Designing a nanobody against a pentapeptide repeat protein

The target is a pentapeptide repeat-containing protein from Gemmataceae: MEPQNPRLDWRGTDLRGVNLQGVNLESADLRGADLRGVNMSRVNLRYADLRGASIQQANFQNANLYGAKMQGVEAQMTDFRGTDLRQANLAGAYLDGAMMSGPDIAKLLFQEAVRGNEVKEPSAPEYTKAREIER

The starting nanobody, numbered sequentially along its chain: QVQLVESGGGLVQAGGSLRLSCAASGSTSNIYEPGWYRQAPGKQRELVATIIDDDVILYADSVKGRFTISRDNAKNTVYLQMNSLKPEDTAVYYCRHQRLVGDDLEIYWGQGTQVTVSS

In silico complex, binder last:
């Protein structure tokens, strides 16, 4: 049997006030964790399980969420700019006010459409208003 | 199986110090990710300090600069040195280890030790 690296299990843990910038959390179990306002920039969360986690207002700039399970995450006002969300599952996620670049929004919507999911387009008032002004 | 025994808690005045110990016994050769967590009444259990990948140390911001996690692998023991204690540090403190057994992740918690900081 091939030994696996141990997975970190933070299910249901309050992680507010912990700076996780750049930490390797690949395959971590974060179901139900409280990450509100946490600095997660550049974090490695490839294949991590974030189902039902609270990530409101967290900073995920340039994080890697490739293949992450994110069903039902509370991601209102979360900063996803530069985040790799390819293959992440965002079914039922709450993304109101989340920040994403326009190309990242398009990738997310296409990815969820291929899965047959409906995802409300994240609103990033700063980006939307700036694009409207530029017209 | 792994058993974890916490010690070193108690009552202390604000500004004081305590050192918590968590001794592991049993099948201890592949224990990973030691950590200290705390839970005050009516609150979620929160991370206090942990060692990830044997060399990355994380602290909650509320304890940074005051608490130090360390380990003694010869004794299978992890420590939490707690300095400049405040009433808000009052909680039950739990040590935790995890272990990969085949494909299964096993999580071990101590029974908890009470820390009470009076003003």

All structures here are predicted, and every verdict on binding is computed from them rather than measured.

1. Q: The binder's Leu58, in CDR2, grazes the target's Trp10, Asn19, Leu20 and Val23. Would you expect Leu58Asn to help engagement?

A: No, it should hinder it, and no reliable complex emerges. A polar amide probably suits this mostly hydrophobic patch poorly.

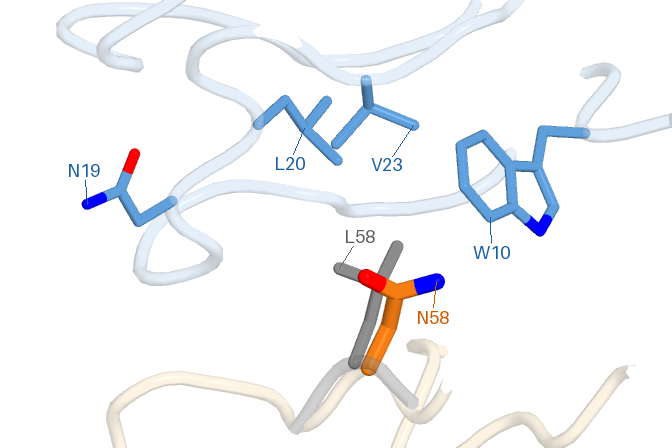
Leu58Asn laid onto the earlier pose near Trp10, Asn19, Leu20 and Val23, with the old side chain gray, the new one orange and target residues blue. These views use one predicted model apiece and draw its polar contacts as dashes; the discussion ignores those that don't recur across predictions.

2. Q: Leu58Tyr puts an aromatic ring beside that same patch. Is it likely to gain or lose affinity?

A: It is likely to lose affinity. The binder's placement becomes uncertain, perhaps because the ring is too bulky.

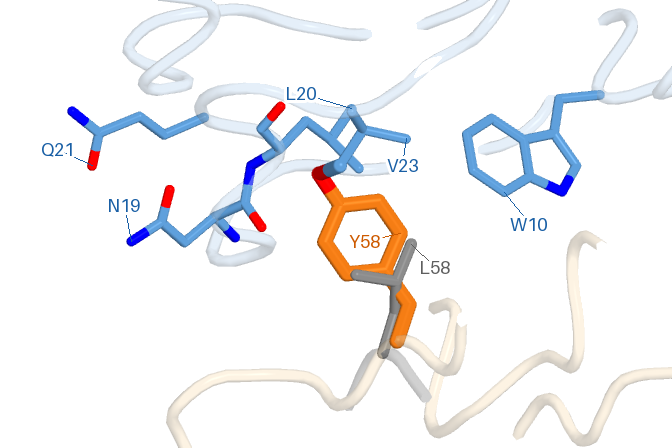
Leu58Tyr with the target's Trp10, Asn19, Leu20, Gln21 and Val23.

3. Q: Gln98, in the binder's CDR3, hydrogen-bonds to the backbone of target Arg7. Does Gln98Tyr help, hurt or make no difference?

A: It hurts predicted binding, leaving no dependable pose. A rigid ring may be unable to approach the backbone as flexible glutamine does.

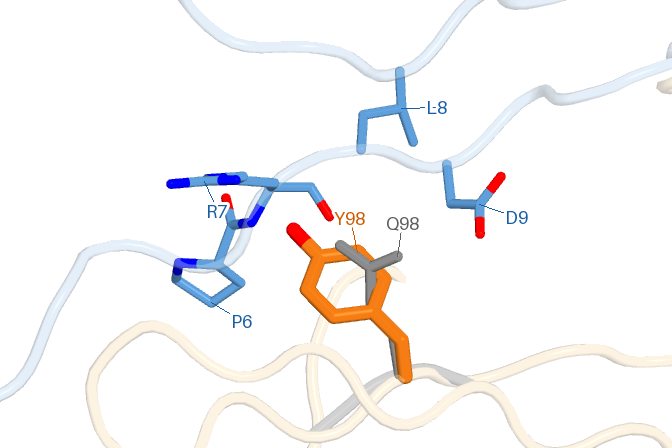
Gln98Tyr laid onto the earlier pose, beside target residues Pro6 to Asp9.

4. Q: Gln98Ser offers the same Arg7 backbone a small hydroxyl. Does it damage predicted binding?

A: It does, and the complex is again uncertain. With both tyrosine and serine faring worse, glutamine's combination of reach and amide chemistry seems to matter.

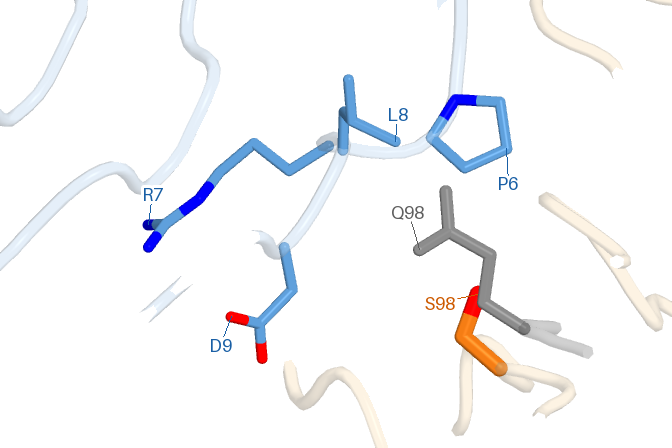
Gln98Ser beside target residues Pro6 to Asp9.

5. Q: The binder's Tyr59, in CDR2, only brushes target Gly17 and Val18. Would Tyr59Arg bind any differently from the running best?

A: Yes, more strongly in the prediction, and it becomes the running best. Arginine makes the same faint contacts, and the binder's Gln98 loses its hydrogen bond to Arg7, so the contacts do not explain the gain.

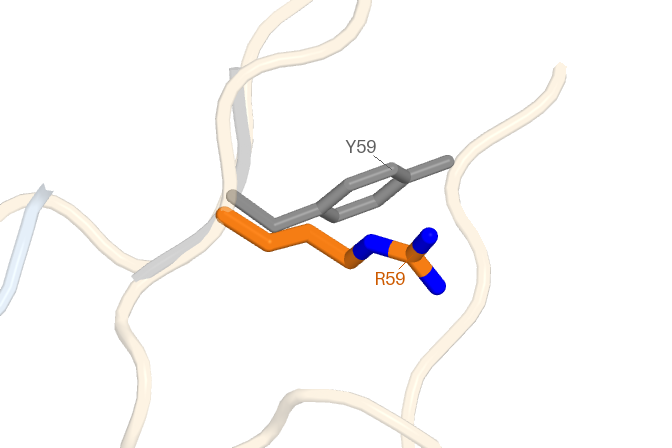
Tyr59Arg, with no target residue near enough to draw.

6. Q: In the running best, CDR1's Tyr32 rests against target Arg7. What affinity change is expected for Tyr32Asp?

A: A large decrease, with no trustworthy pose. Aspartate could in principle pair with arginine, but the ring's broad packing surface appears more valuable.

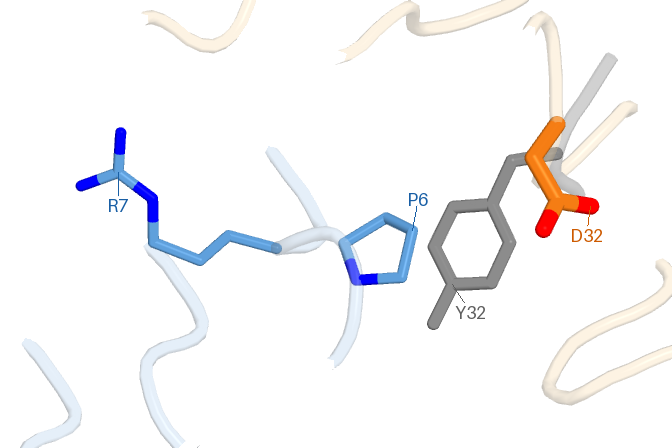
Tyr32Asp with the target's Pro6 and Arg7.

7. Q: The binder's Leu58 now nestles against target Trp10, Leu20 and Val23. Would you expect Leu58Ile to help engagement?

A: No, it should hinder it greatly, and the model cannot settle on a complex. Isoleucine is just as large and hydrophobic but branches nearer the backbone, which suggests that shape matters here.

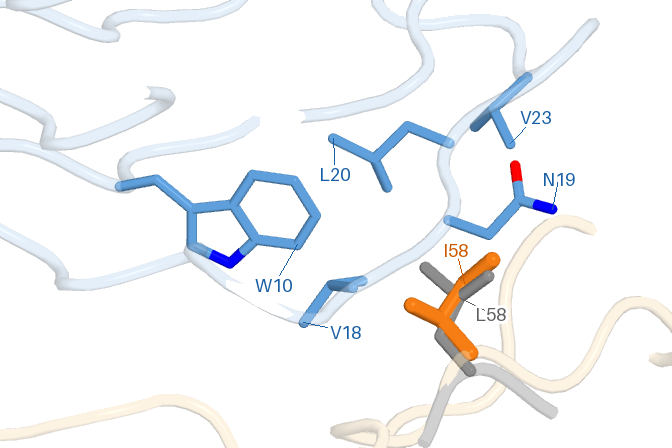
Leu58Ile with the target's Trp10, Val18, Asn19, Leu20 and Val23.

8. Q: The binder's Pro34, in CDR1, has no lasting contact with the target. Is Pro34Ala likely to gain or lose affinity?

A: It is likely to gain a great deal, and becomes the running best. Alanine makes no steady contact either, but the binder's Leu100 now meets target Arg7, while its Leu47 leaves Trp10. The effect is presumably indirect: removing proline's ring may let the backbone settle more favorably.

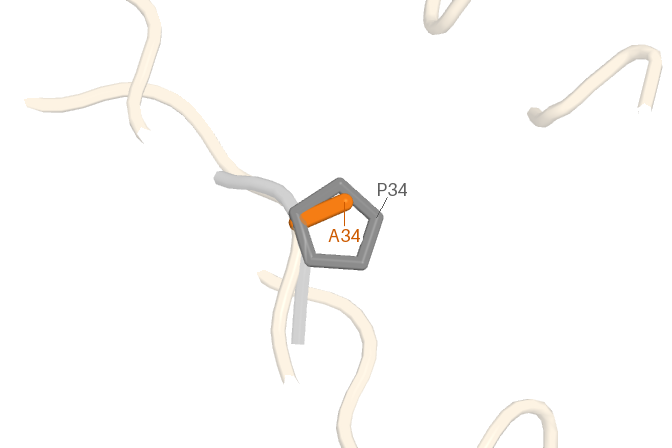
Pro34Ala, with no target residue close enough to show.

9. Q: In CDR3, Leu100 lies against target Arg7, and Ile107 against target Asp9. Do Leu100Arg and Ile107Lys together help, hurt or make no difference?

A: They help predicted binding, and both carry forward into the new running best. Arg100 hydrogen-bonds to the backbone of target Pro6. Lys107 keeps the packing on Asp9 and adds a salt bridge, though it sits near the target's positive Arg11. These polar contacts plausibly suit a charged loop, but neither change can be credited alone.

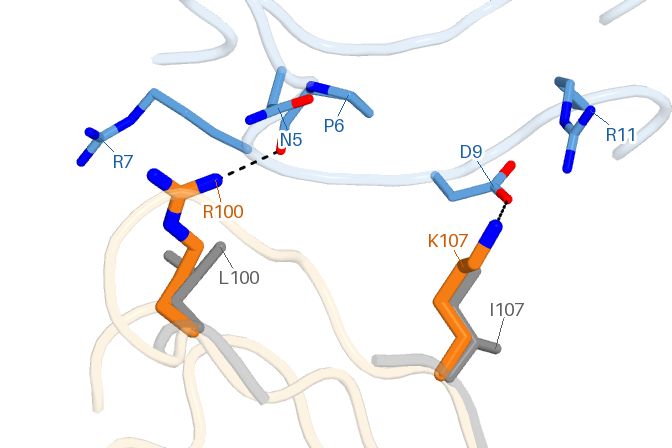
Leu100Arg and Ile107Lys with the target's Asn5, Pro6, Arg7, Asp9 and Arg11.

10. Q: Also in CDR3, Asp103 makes a backbone hydrogen bond to target Asn5, and Leu105 lies along Pro6, Arg7, Leu8 and Asp9. Do Asp103Glu and Leu105Arg together damage predicted binding?

A: They do, severely. Glu103 has no steady contact, Arg105 packs only on Arg7, and the binder's Arg100 loses its bond to Pro6. A new hydrogen bond from binder Tyr32 to Arg7's backbone and packing of Gln98 on Leu8 do not compensate. Lost coverage of the loop and repulsion from Arg7 may both contribute.

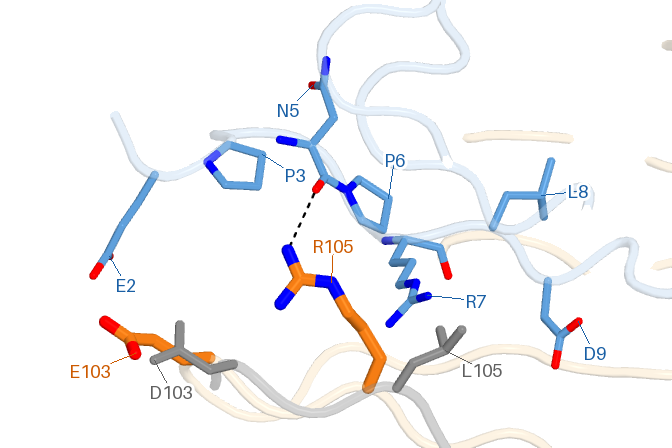
Leu105Arg and Asp103Glu with the target's Glu2, Pro3 and Asn5 to Asp9.

11. Q: The binder's Leu58 currently packs against target Trp10 and Leu20, and its Leu105 against Pro6 to Asp9. Would Leu58Tyr with Leu105Phe bind any differently from the running best?

A: Yes, far more weakly by prediction, with no reliable pose. Tyr58 already fared worse in the starting design, so the phenylalanine's share is unknown.

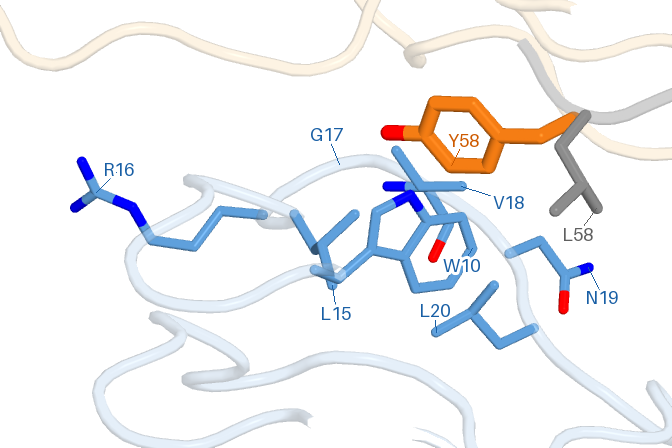
Leu58Tyr laid onto the earlier pose, with the target's Trp10 and Leu15 to Leu20.

12. Q: Ile52, in the binder's CDR2, leans on target Trp10. What affinity change is expected for Ile52Thr?

A: A large decrease, and the binder's position becomes uncertain. Threonine keeps the branching but is smaller and more polar, so it probably covers the indole ring poorly.

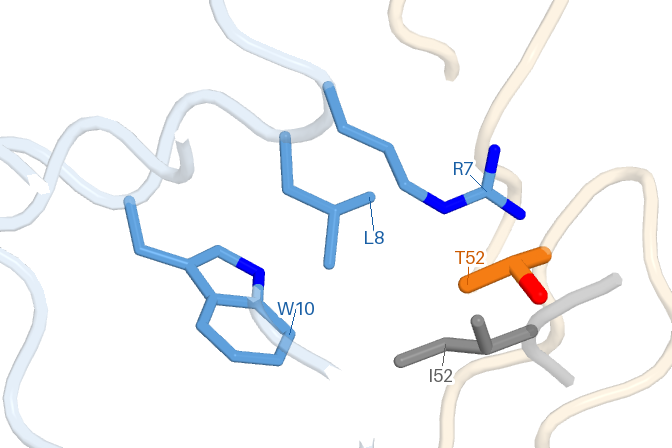
Ile52Thr with the target's Arg7, Leu8 and Trp10.

13. Q: The binder's Arg59 skims target Gly17 and Val18, while its Leu105 spans Pro6 to Asp9. Would you expect Arg59Tyr with Leu105Tyr to help engagement?

A: No, the pair should hinder it greatly. Tyr59 skims the same residues, but Tyr105 packs only on Arg7. The binder's Tyr32 gains contact with Pro6, while Leu58 leaves Leu20, and Arg100 and Asp103 lose their hydrogen bonds. Undoing an earlier gain and narrowing the contact at 105 could both be responsible.

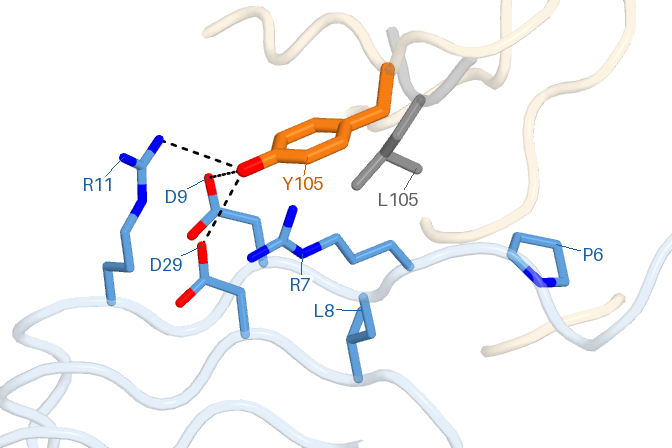
Leu105Tyr with the target's Pro6 to Asp9, Arg11 and Asp29.

14. Q: Leu105Trp alone replaces the leucine lying along target Pro6 to Asp9. Is it likely to gain or lose affinity?

A: It is likely to lose affinity. Tryptophan packs on Asn5 and Arg7 but gives up Pro6, Leu8 and Asp9, and the binder's Arg100 loses its bond to Pro6. Compact leucine seems to fit this loop better than larger side chains.

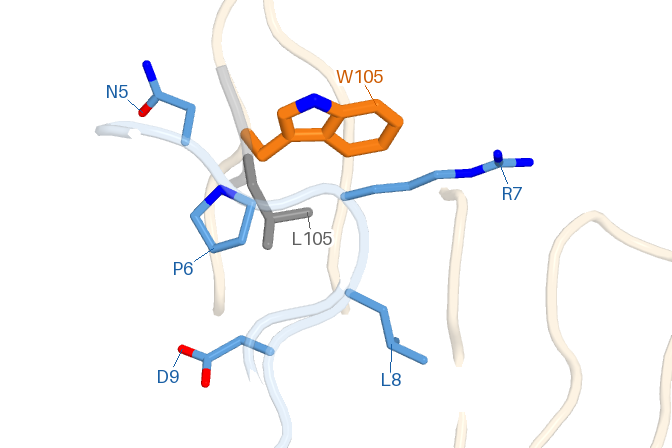
Leu105Trp beside target residues Asn5 to Asp9.

15. Q: Asp103Glu alone lengthens the binder residue that makes a backbone hydrogen bond to target Asn5. Does it help, hurt or make no difference?

A: It is predicted to be about neutral, so the running best keeps aspartate. The Asn5 bond survives, and losing Arg100's bond to Pro6 has little apparent cost. This points to Leu105Arg, alone or in combination, as the trouble in design 10.

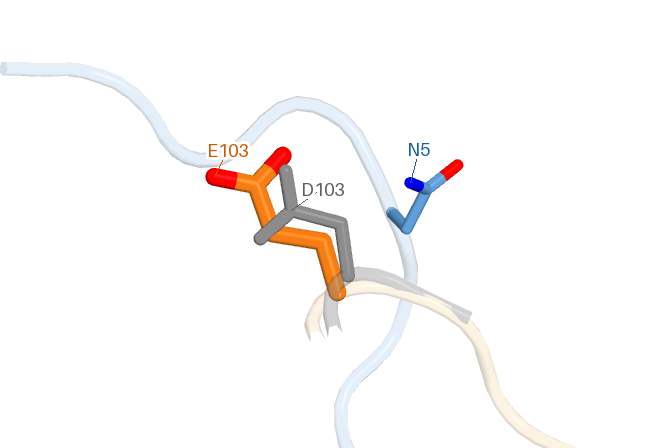
Asp103Glu with the target's Asn5.

16. Q: The binder's Leu58 contacts target Trp10 and Leu20, and its Asp103 bonds to Asn5. Do Leu58Phe and Asp103Glu together damage predicted binding?

A: They do, heavily, and no convincing complex forms. Since Glu103 is tolerated alone, suspicion falls on the phenylalanine.

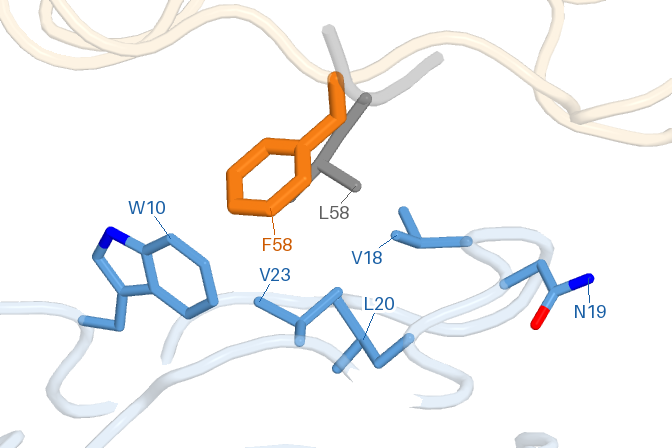
Leu58Phe, from the double change, with the target's Trp10, Val18, Asn19, Leu20 and Val23.

17. Q: Would Leu58Phe alone, replacing the leucine against target Trp10 and Leu20, bind any differently from the running best?

A: Yes, it is predicted to bind far more weakly, again without a dependable pose. The ring alone is enough to account for the previous loss. Asparagine, tyrosine, isoleucine and phenylalanine all fare worse, suggesting that this site needs both leucine's shape and its hydrophobicity.

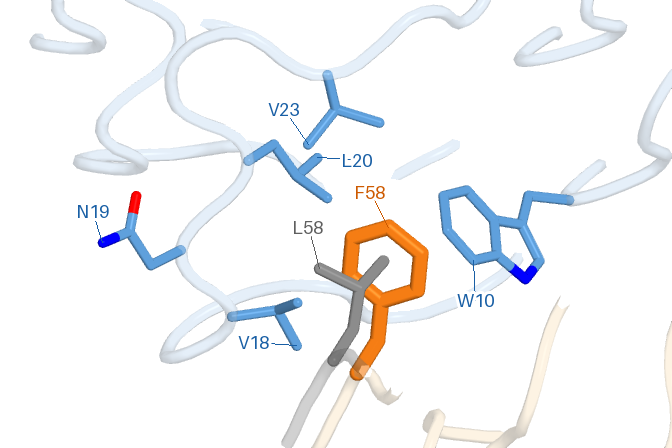
Leu58Phe alone, with the target's Trp10, Val18, Asn19, Leu20 and Val23.

The best overall is design 9, carrying Pro34Ala, Tyr59Arg, Leu100Arg and Ile107Lys. Its interface is confidently modelled, and its predicted binding is far better than at the start.

Its sequence: QVQLVESGGGLVQAGGSLRLSCAASGSTSNIYEAGWYRQAPGKQRELVATIIDDDVILRADSVKGRFTISRDNAKNTVYLQMNSLKPEDTAVYYCRHQRRVGDDLEKYWGQGTQVTVSS

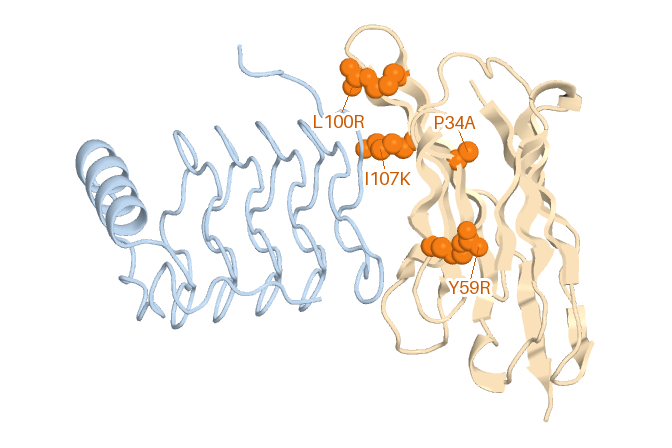
The final complex, with the target pale blue, the binder pale orange and the changed side chains as orange spheres.

What does this target want from a binder? The predictions favor close-fitting aliphatic side chains around its Trp10, with isoleucine at binder position 52 and leucine at 58. The binder's framework, left unchanged throughout, also contributes: Tyr37 hydrogen-bonds to Trp10, Gln44 to the backbone of Gly12, Arg45 and Leu47 pair backbones with Asp14, and Asp61 does so with Gly17.

Along the target's Asn5 to Asp9 loop, the predictions favor a binder with Tyr32 and Leu105 for packing, and polar partners around them. Gln98 and Arg96 hydrogen-bond to Asp9's backbone, while Arg96 and Lys107 form salt bridges with its side chain. Lys107 and Arg100 are supported only as a pair, and position 103 accepts either acidic residue. Alanine at 34 and arginine at 59 are also preferred, despite little or no direct contact.

The predictions argue against rings, a polar amide or isoleucine's branching at 58, bulkier side chains at 105, threonine at 52, aspartate at 32, and tyrosine or serine at 98.